# Swapping side chains on a nanobody against a bacterial thioesterase domain protein

Our target is a bacterial thioesterase domain-containing protein: MARDDGRPAHEMFDRDQASRTLGIALVSAGAGAAVARMRVTADMVNGHGMTHGGYVFLLADTAFALACNAAGPVTVAAGADITFLRPSTEGDELVATAAERASSGRSGVYDVTVTRDGDVIAEFRGRSRVISPGRPA

Our binder starts as this nanobody of 118 residues: QVQLVESGGGLVQAGGSLRLSCVVSGSIPSDYMRGWYRQAPGKQRELVAAIWSTGITVYVDSVKGRFTISKDNAKKTVYLQMNSLKPEDTADYFCNLIQKGRYSYGVWGQGTQVTVSS

In silico complex, binder last:
Amino acid sequence: MARDDGRPAHEMFDRDQASRTLGIALVSAGAGAAVARMRVTADMVNGHGMTHGGYVFLLADTAFALACNAAGPVTVAAGADITFLRPSTEGDELVATAAERASSGRSGVYDVTVTRDGDVIAEFRGRSRVISPGRPA
Amino acid sequence: QVQLVESGGGLVQAGGSLRLSCVVSGSIPSDYMRGWYRQAPGKQRELVAAIWSTGITVYVDSVKGRFTISKDNAKKTVYLQMNSLKPEDTADYFCNLIQKGRYSYGVWGQGTQVTVSS
């Protein structure tokens, strides 16, 4: 490939029914980085009117997956953790920004920051594992 | 506290170029993401480009190949070089800093207007 345009991430995302159901959108992807967004709907809030953490986690996980698959090799999650720093509510636009921090062999570490209007609401760290070399389409 | 000041906006003819700058006042940790966003009247603020402290960059498709984000760590400045400007690039442009650390947080600048005339 003469340049990384994120095509493998776009193709993976086109088949992602979980993300489609939640209204998650791919904003940008390239080798080692990705941005995704999601609007919080009424179906995503808990009894306190705050977004259930699982939806915030899934948005961050989607950005993580896009970042580690953008270069082509098939890569899966080997583990992840999240810290919730601030709540969000219905109508909020959440943006997840993922970037590679380190890699060694088939393993990678990615950080994802989830923001609302630029303010940090969660931090996520994903550990990835390449399971198949990518192939040109 | 950290403040961001954008500069470099203005009026330019289609096909022209502008370079936006965003300088940080105050100290920032070594782990960060800096971004450029834009907002046209009546529209949502949208990402244009971002750069991490590691040097990794992303661009939205509509500007790829035309815009370049870069940074100068010594000057605490992030730049957006905008080439081949089109009328649809007309917007207020904002820079953003997300600082990573024990207490991660984000900060916005006040914006700089870019107007591209046809």

We number each chain sequentially, without an antibody numbering scheme. Every structure and outcome here is a computed prediction, untested by experiment.

The site lies mostly along target strands. At one side, small residues such as A33, V35, T97 and A99 offer a surface to pack against. Beyond them come the charged R101, D111 and E123, along with V120 and a loop carrying D117 and G118.

The starting binder sets W52, I56 and V58 of CDR2 on and around the small residues. In CDR1, D31 pairs with target R101, while in CDR3, K100 and S104 both reach target E123. Each trial makes swaps in the best design so far, which we call the incumbent, and is judged against it.

## Trial 1: I56E/Y59M

We begin with I56E/Y59M, and predicted affinity falls. In the incumbent, I56 rests against target E100, and Y59 makes a backbone hydrogen bond to target S28. The variant has no reliable placement, so we cannot inspect its contacts. Repulsion between the new glutamate and target E100 is plausible, though either swap could be responsible.

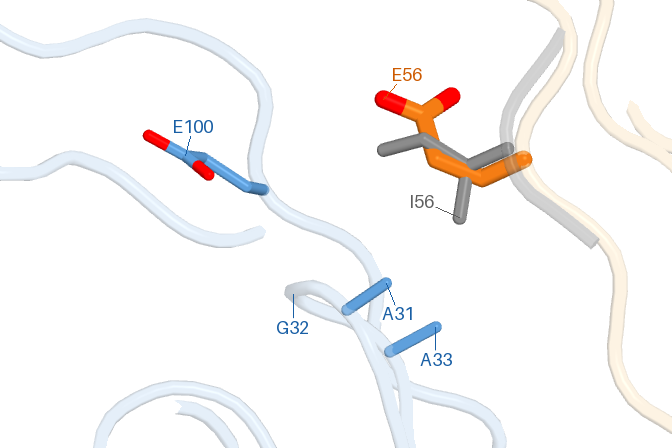
I56E near target A33 and E100, with the old side chain in gray, the new one in orange and target residues in blue. Throughout, dashed lines are the polar contacts of just the one model drawn; a bond that most other predictions lack is treated as absent in the text.

## Trial 2: S104A/G106H

With S104A/G106H, the nanobody is predicted to bind worse. Binder S104 lies against target V120 and E123 and hydrogen bonds to the glutamate. Alanine, lacking the hydroxyl, keeps no lasting contact. The histidine settles on target D119 and V120, which glycine only brushes, but this added packing apparently does not compensate.

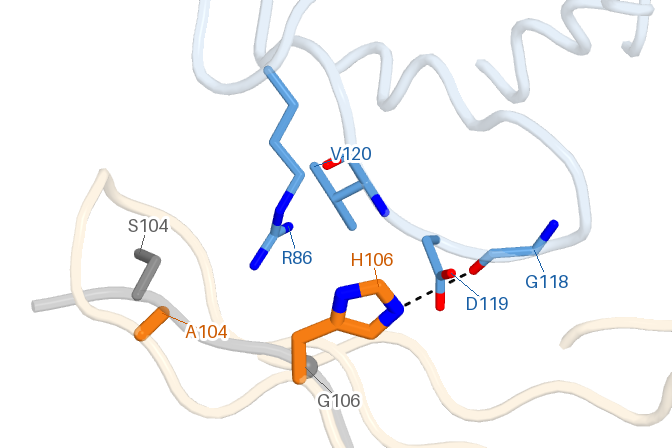
S104A/G106H near target R86, D119 and V120, with the old binder laid onto the new pose.

## Trial 3: D31T/Y105T

Next comes D31T/Y105T, and the modelled interaction gets weaker. Binder D31 forms a salt bridge with target R101, whereas binder Y105 only grazes target V120. Neutral threonine cannot replace a charge pair, which makes D31T the natural suspect, but the new pose is too uncertain to confirm that.

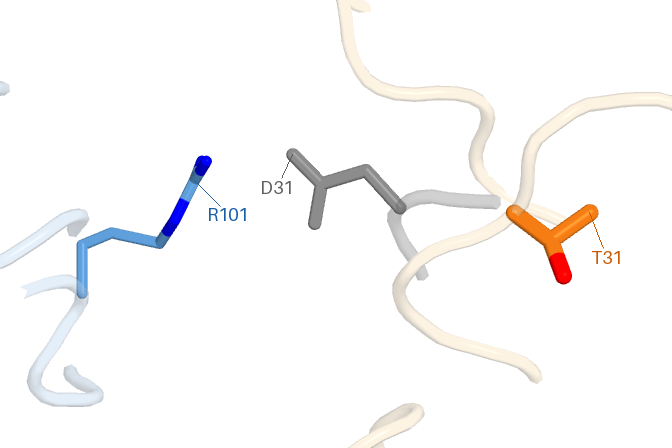
D31T beside target R101.

## Trial 4: M33W/I56T

The pair M33W/I56T is predicted to weaken binding greatly. Before the swaps, binder M33 leans on target T97 and binder I56 on target E100; afterwards, no trustworthy arrangement emerges. A rigid tryptophan may be too bulky, or threonine may offer too little nonpolar surface. The starting design remains the incumbent.

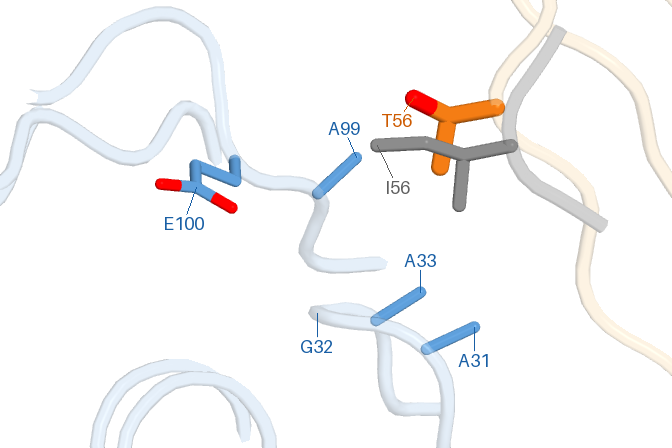
I56T with target A33, A99 and E100.

## Trial 5: P29S/M33I

Now we try P29S/M33I, and predicted affinity rises. Neither proline nor serine at binder position 29 holds a contact, and I33 only skims target T97 and T113, where methionine packed against T97.

The gains appear elsewhere. Binder W52 adds packing with target A98, and binder K100 trades its hydrogen bond to target T113 for a salt bridge with target D111. Perhaps the altered CDR1 lets its neighbours settle differently, though we cannot credit either swap alone. Both carry forward.

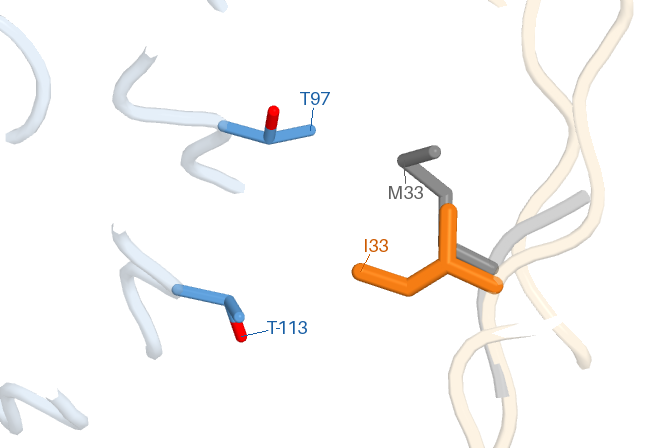
M33I next to target T97 and T113.

## Trial 6: V58I/R102P

Adding V58I/R102P makes the modelled interaction stronger. Valine at 58 packs only against target A33, while isoleucine, one carbon larger, spans target S28, A33, A34 and V35. Binder R102 has no stable partner, and its replacement lightly touches target L85.

Binder I56 now rests on target A99 and E100, and binder S104 gains a backbone hydrogen bond to target R86. Fuller packing in CDR2 may help, as may a CDR3 stiffened by proline. Both swaps join the incumbent.

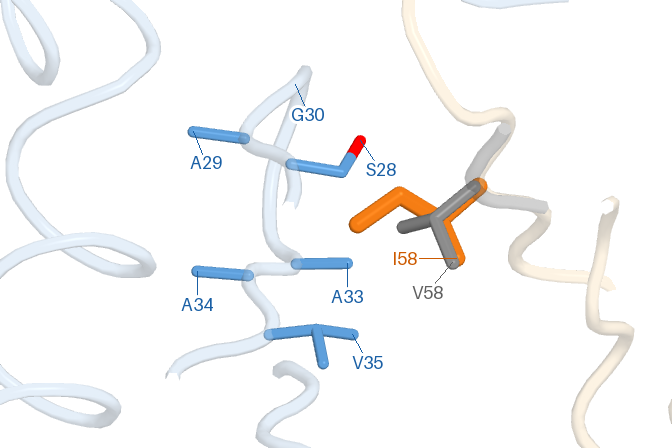
V58I among target S28, A33, A34 and V35.

## Trial 7: I58L/S104V

After I58L/S104V, predicted affinity is essentially unchanged. Leucine covers the same patch as isoleucine and extends to target A29 and G30. Valine at 104 still lies against target V120 and E123 but gives up serine's hydrogen bonds. Binder I56 also leaves target A99, and binder K100 loses its bridge to target D111. Broader packing may offset these losses, and we keep the incumbent.

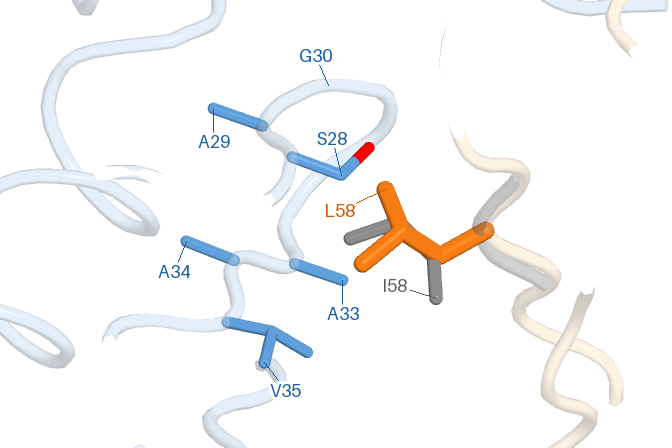
I58L with target S28, A29, G30, A33 and V35.

## Trial 8: I56P/S104G

With I56P/S104G, predicted affinity falls sharply. Proline keeps contact with target A99 but loses E100. Glycine preserves the backbone hydrogen bond to target R86, yet has no side chain to offer target V120 or E123. That backbone bond therefore seems insufficient by itself. Both swaps could also disturb loop shape, proline by restricting it and glycine by loosening it.

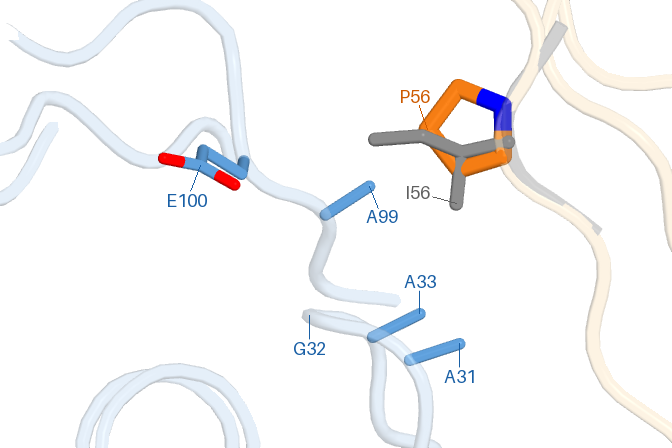
I56P near target A33, A99 and E100.

## Trial 9: D31E/S104K

The D31E/S104K variant is predicted to bind much worse. Glutamate at 31 maintains the salt bridge with target R101. Lysine at 104 might look like a partner for target E123, but it loses that contact and merely brushes target R86 and V120. The likely lesson is that an opposite charge helps only if the side chain fits.

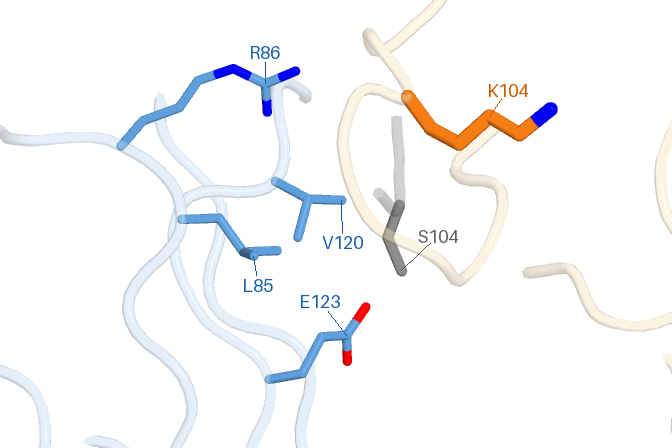
S104K among target L85, R86, V120 and E123.

## Trial 10: K100Y/S104N

We turn to K100Y/S104N, and the modelled interaction gets far weaker. In the incumbent, K100 pairs with target D111, despite the positive target R101 nearby. Tyrosine removes the lysine's charge, while asparagine puts a larger polar group where serine meets target E123. Either could hurt, but the variant cannot be placed with confidence.

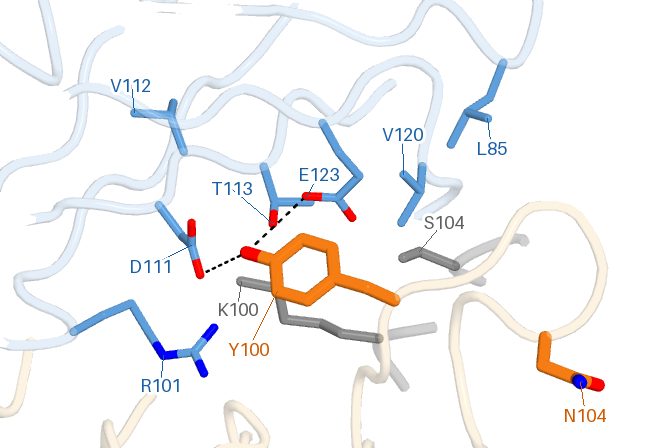
K100Y/S104N with target R101, D111, V120 and E123.

## Trial 11: S104P/G106Y

Making S104P/G106Y brings a large fall in predicted affinity. Proline retains packing with target V120 but, having neither a hydroxyl nor a backbone NH, shows none of serine's hydrogen bonds to target E123 and R86. Tyrosine spreads over target T115, G118 and D119, much more than glycine reaches. As in trial 2, extra surface at 106 seems a poor exchange for the serine.

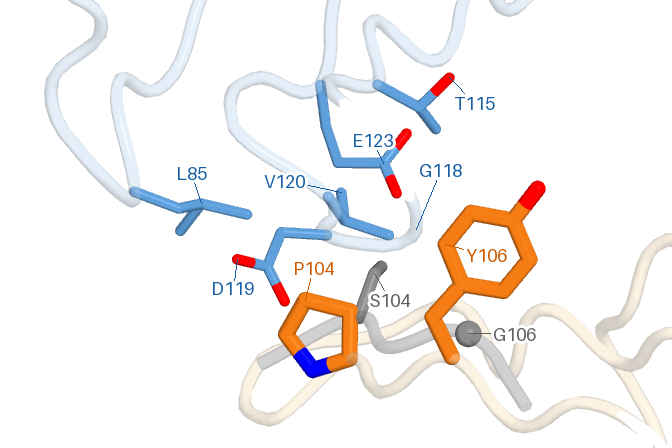
S104P/G106Y near target T115, G118, D119, V120 and E123.

## Trial 12: I58V/G106A

Together, I58V/G106A are predicted to weaken binding. Valine holds target A33 and V35 but lets go of S28 and A34, and alanine at 106 makes only glancing contact. Binder Y37, V60 and Y103 pick up packing with target G118, V27 and L85, respectively, while binder S104 loses its backbone bond to target R86. The losses appear to outweigh these scattered gains.

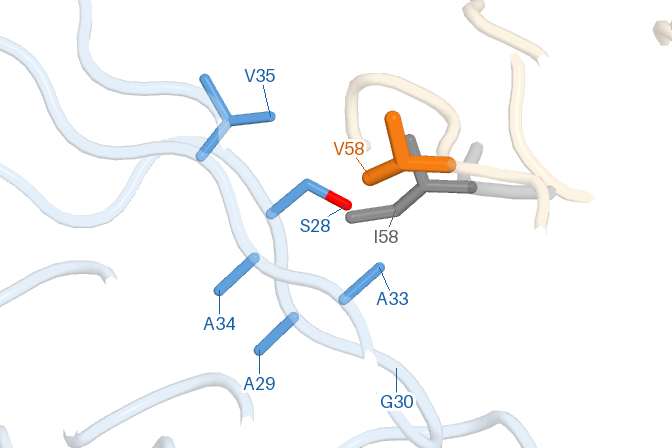
I58V beside target S28, A33, A34 and V35.

## Trial 13: I33M/S104T

For I33M/S104T, predicted affinity falls. Methionine only grazes target T97. Threonine keeps the hydrogen bond to target E123 and the contact with V120, but loses the packing on E123 and the backbone bond to R86.

Although binder D31 gains packing with target R101, binder W52 and I56 part from target A98 and A99. Threonine's extra methyl may fit awkwardly, or restoring methionine may undo the adjustment of trial 5.

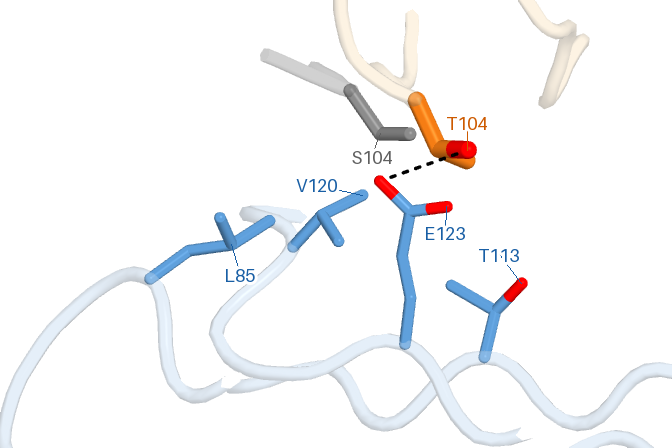
S104T with target L85, T113, V120 and E123.

## Trial 14: I58F/S104R

With I58F/S104R, the design is predicted to bind far worse. An aromatic ring replaces the isoleucine lying over target A33 and V35, and a long arginine replaces the serine at target E123. Crowding at either place is a reasonable guess, but we have no dependable pose to check it against.

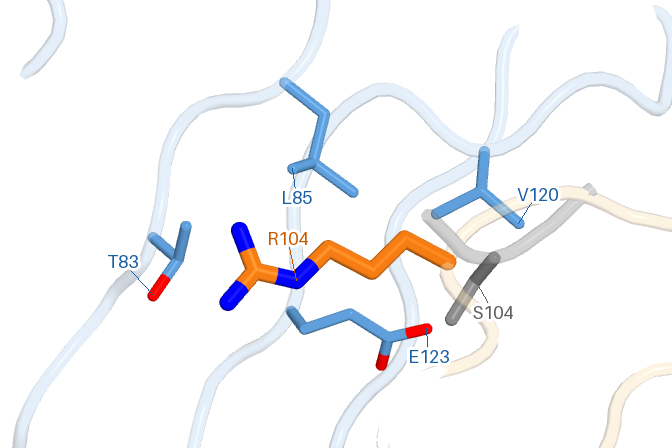
S104R near target T83, L85, V120 and E123.

## Trial 15: I56T/I58V

The swaps I56T/I58V make the modelled interaction weaker. Where I56 sits against target A99 and E100, threonine only skims target A31, A33 and A99. Valine at 58 again covers just target A33 and V35. Binder V60 gains contact with target V27, apparently too little to make up for the thinner CDR2 packing.

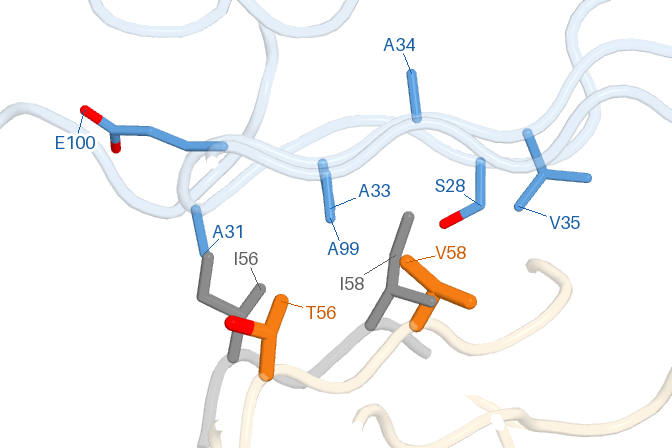
I56T/I58V among target S28, A33, V35, A99 and E100.

## Trial 16: I33Y/Y59L

When we make I33Y/Y59L, predicted affinity falls. Tyrosine at 33 scarcely meets target T97, and leucine at 59 preserves the backbone hydrogen bond to target S28, so the local contacts explain little. Farther away, binder I56, K100 and S104 lose their links to target A99, D111 and R86, respectively. This suggests a shift across the interface.

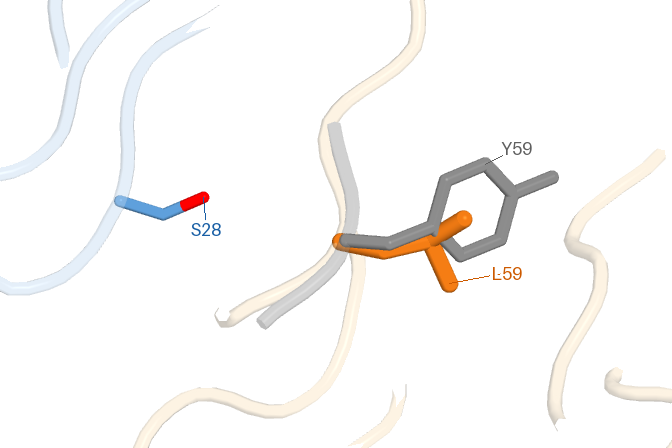
Y59L beside target S28.

## Trial 17: W52Y/K100R

The combination W52Y/K100R is predicted to weaken binding severely. Tyrosine keeps target T97 and A99 but loses A33 and A98, which the larger tryptophan covers. Arginine looks well connected, bridging target D111 and E123 and hydrogen bonding to T113, though it remains near target R101.

Binder Y103 gains contact with target L85, but binder I56 loses its packing and binder S104 its bond to target R86. The smaller ring, the longer cation or both may unseat the neighbouring residues.

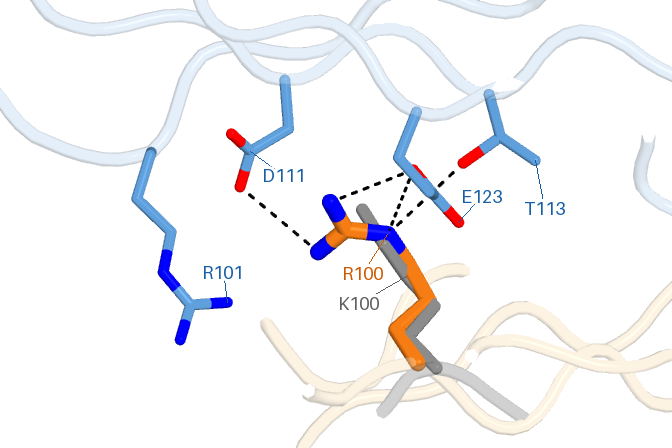
K100R with target R101, D111, T113 and E123.

## The design with P29S/M33I/V58I/R102P

The best design overall is the incumbent from trial 6. It is predicted to bind far better than the start, with moderate confidence in the modelled interface.

Here is its sequence: QVQLVESGGGLVQAGGSLRLSCVVSGSISSDYIRGWYRQAPGKQRELVAAIWSTGITIYVDSVKGRFTISKDNAKKTVYLQMNSLKPEDTADYFCNLIQKGPYSYGVWGQGTQVTVSS

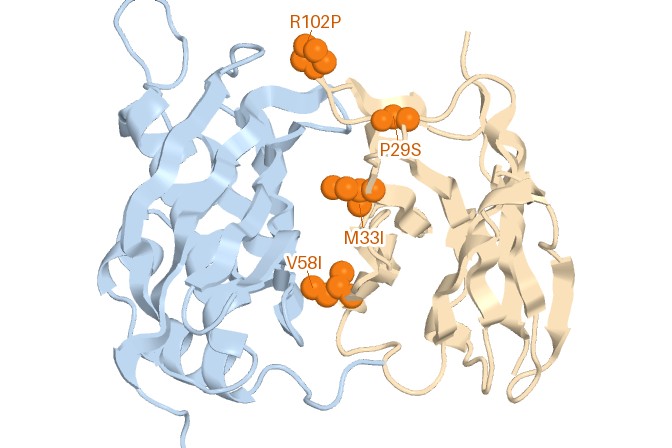
The whole final complex, with the target in pale blue, the binder in pale orange and the P29S/M33I/V58I/R102P side chains as orange spheres.

## What this target wants from a binder

Because the swaps come in pairs, our reading of any single position is an inference. The predictions favor broad nonpolar cover over the target's small residues: tryptophan at binder position 52, isoleucine at 56, and isoleucine or perhaps leucine at 58.

They also favor well placed polar groups: an acid at binder position 31 for target R101, lysine at 100 for target D111, and serine at 104, small enough to sit by target V120 while hydrogen bonding to E123 and R86. Valine at 104 breaks even alongside I58L; every other replacement tried there accompanies lower predicted affinity.

Around this core, binder Y59 bonds through the backbone to target S28, and binder I98 rests on target T113 and V120. The framework contributes too, with L47 on target V35, K64 bonding to the backbone of target D5 and A29, and W108 at target D117 and G118. Binder S29, I33 and P102 make little or no contact and may act through loop shape.

The predictions argue against shrinking the CDR2 packing residues, putting aromatic rings at binder position 33, or putting long cations at 104. Above all, they favor keeping the CDR2 packing and the CDR3 hydrogen bonds together over collecting extra contacts elsewhere.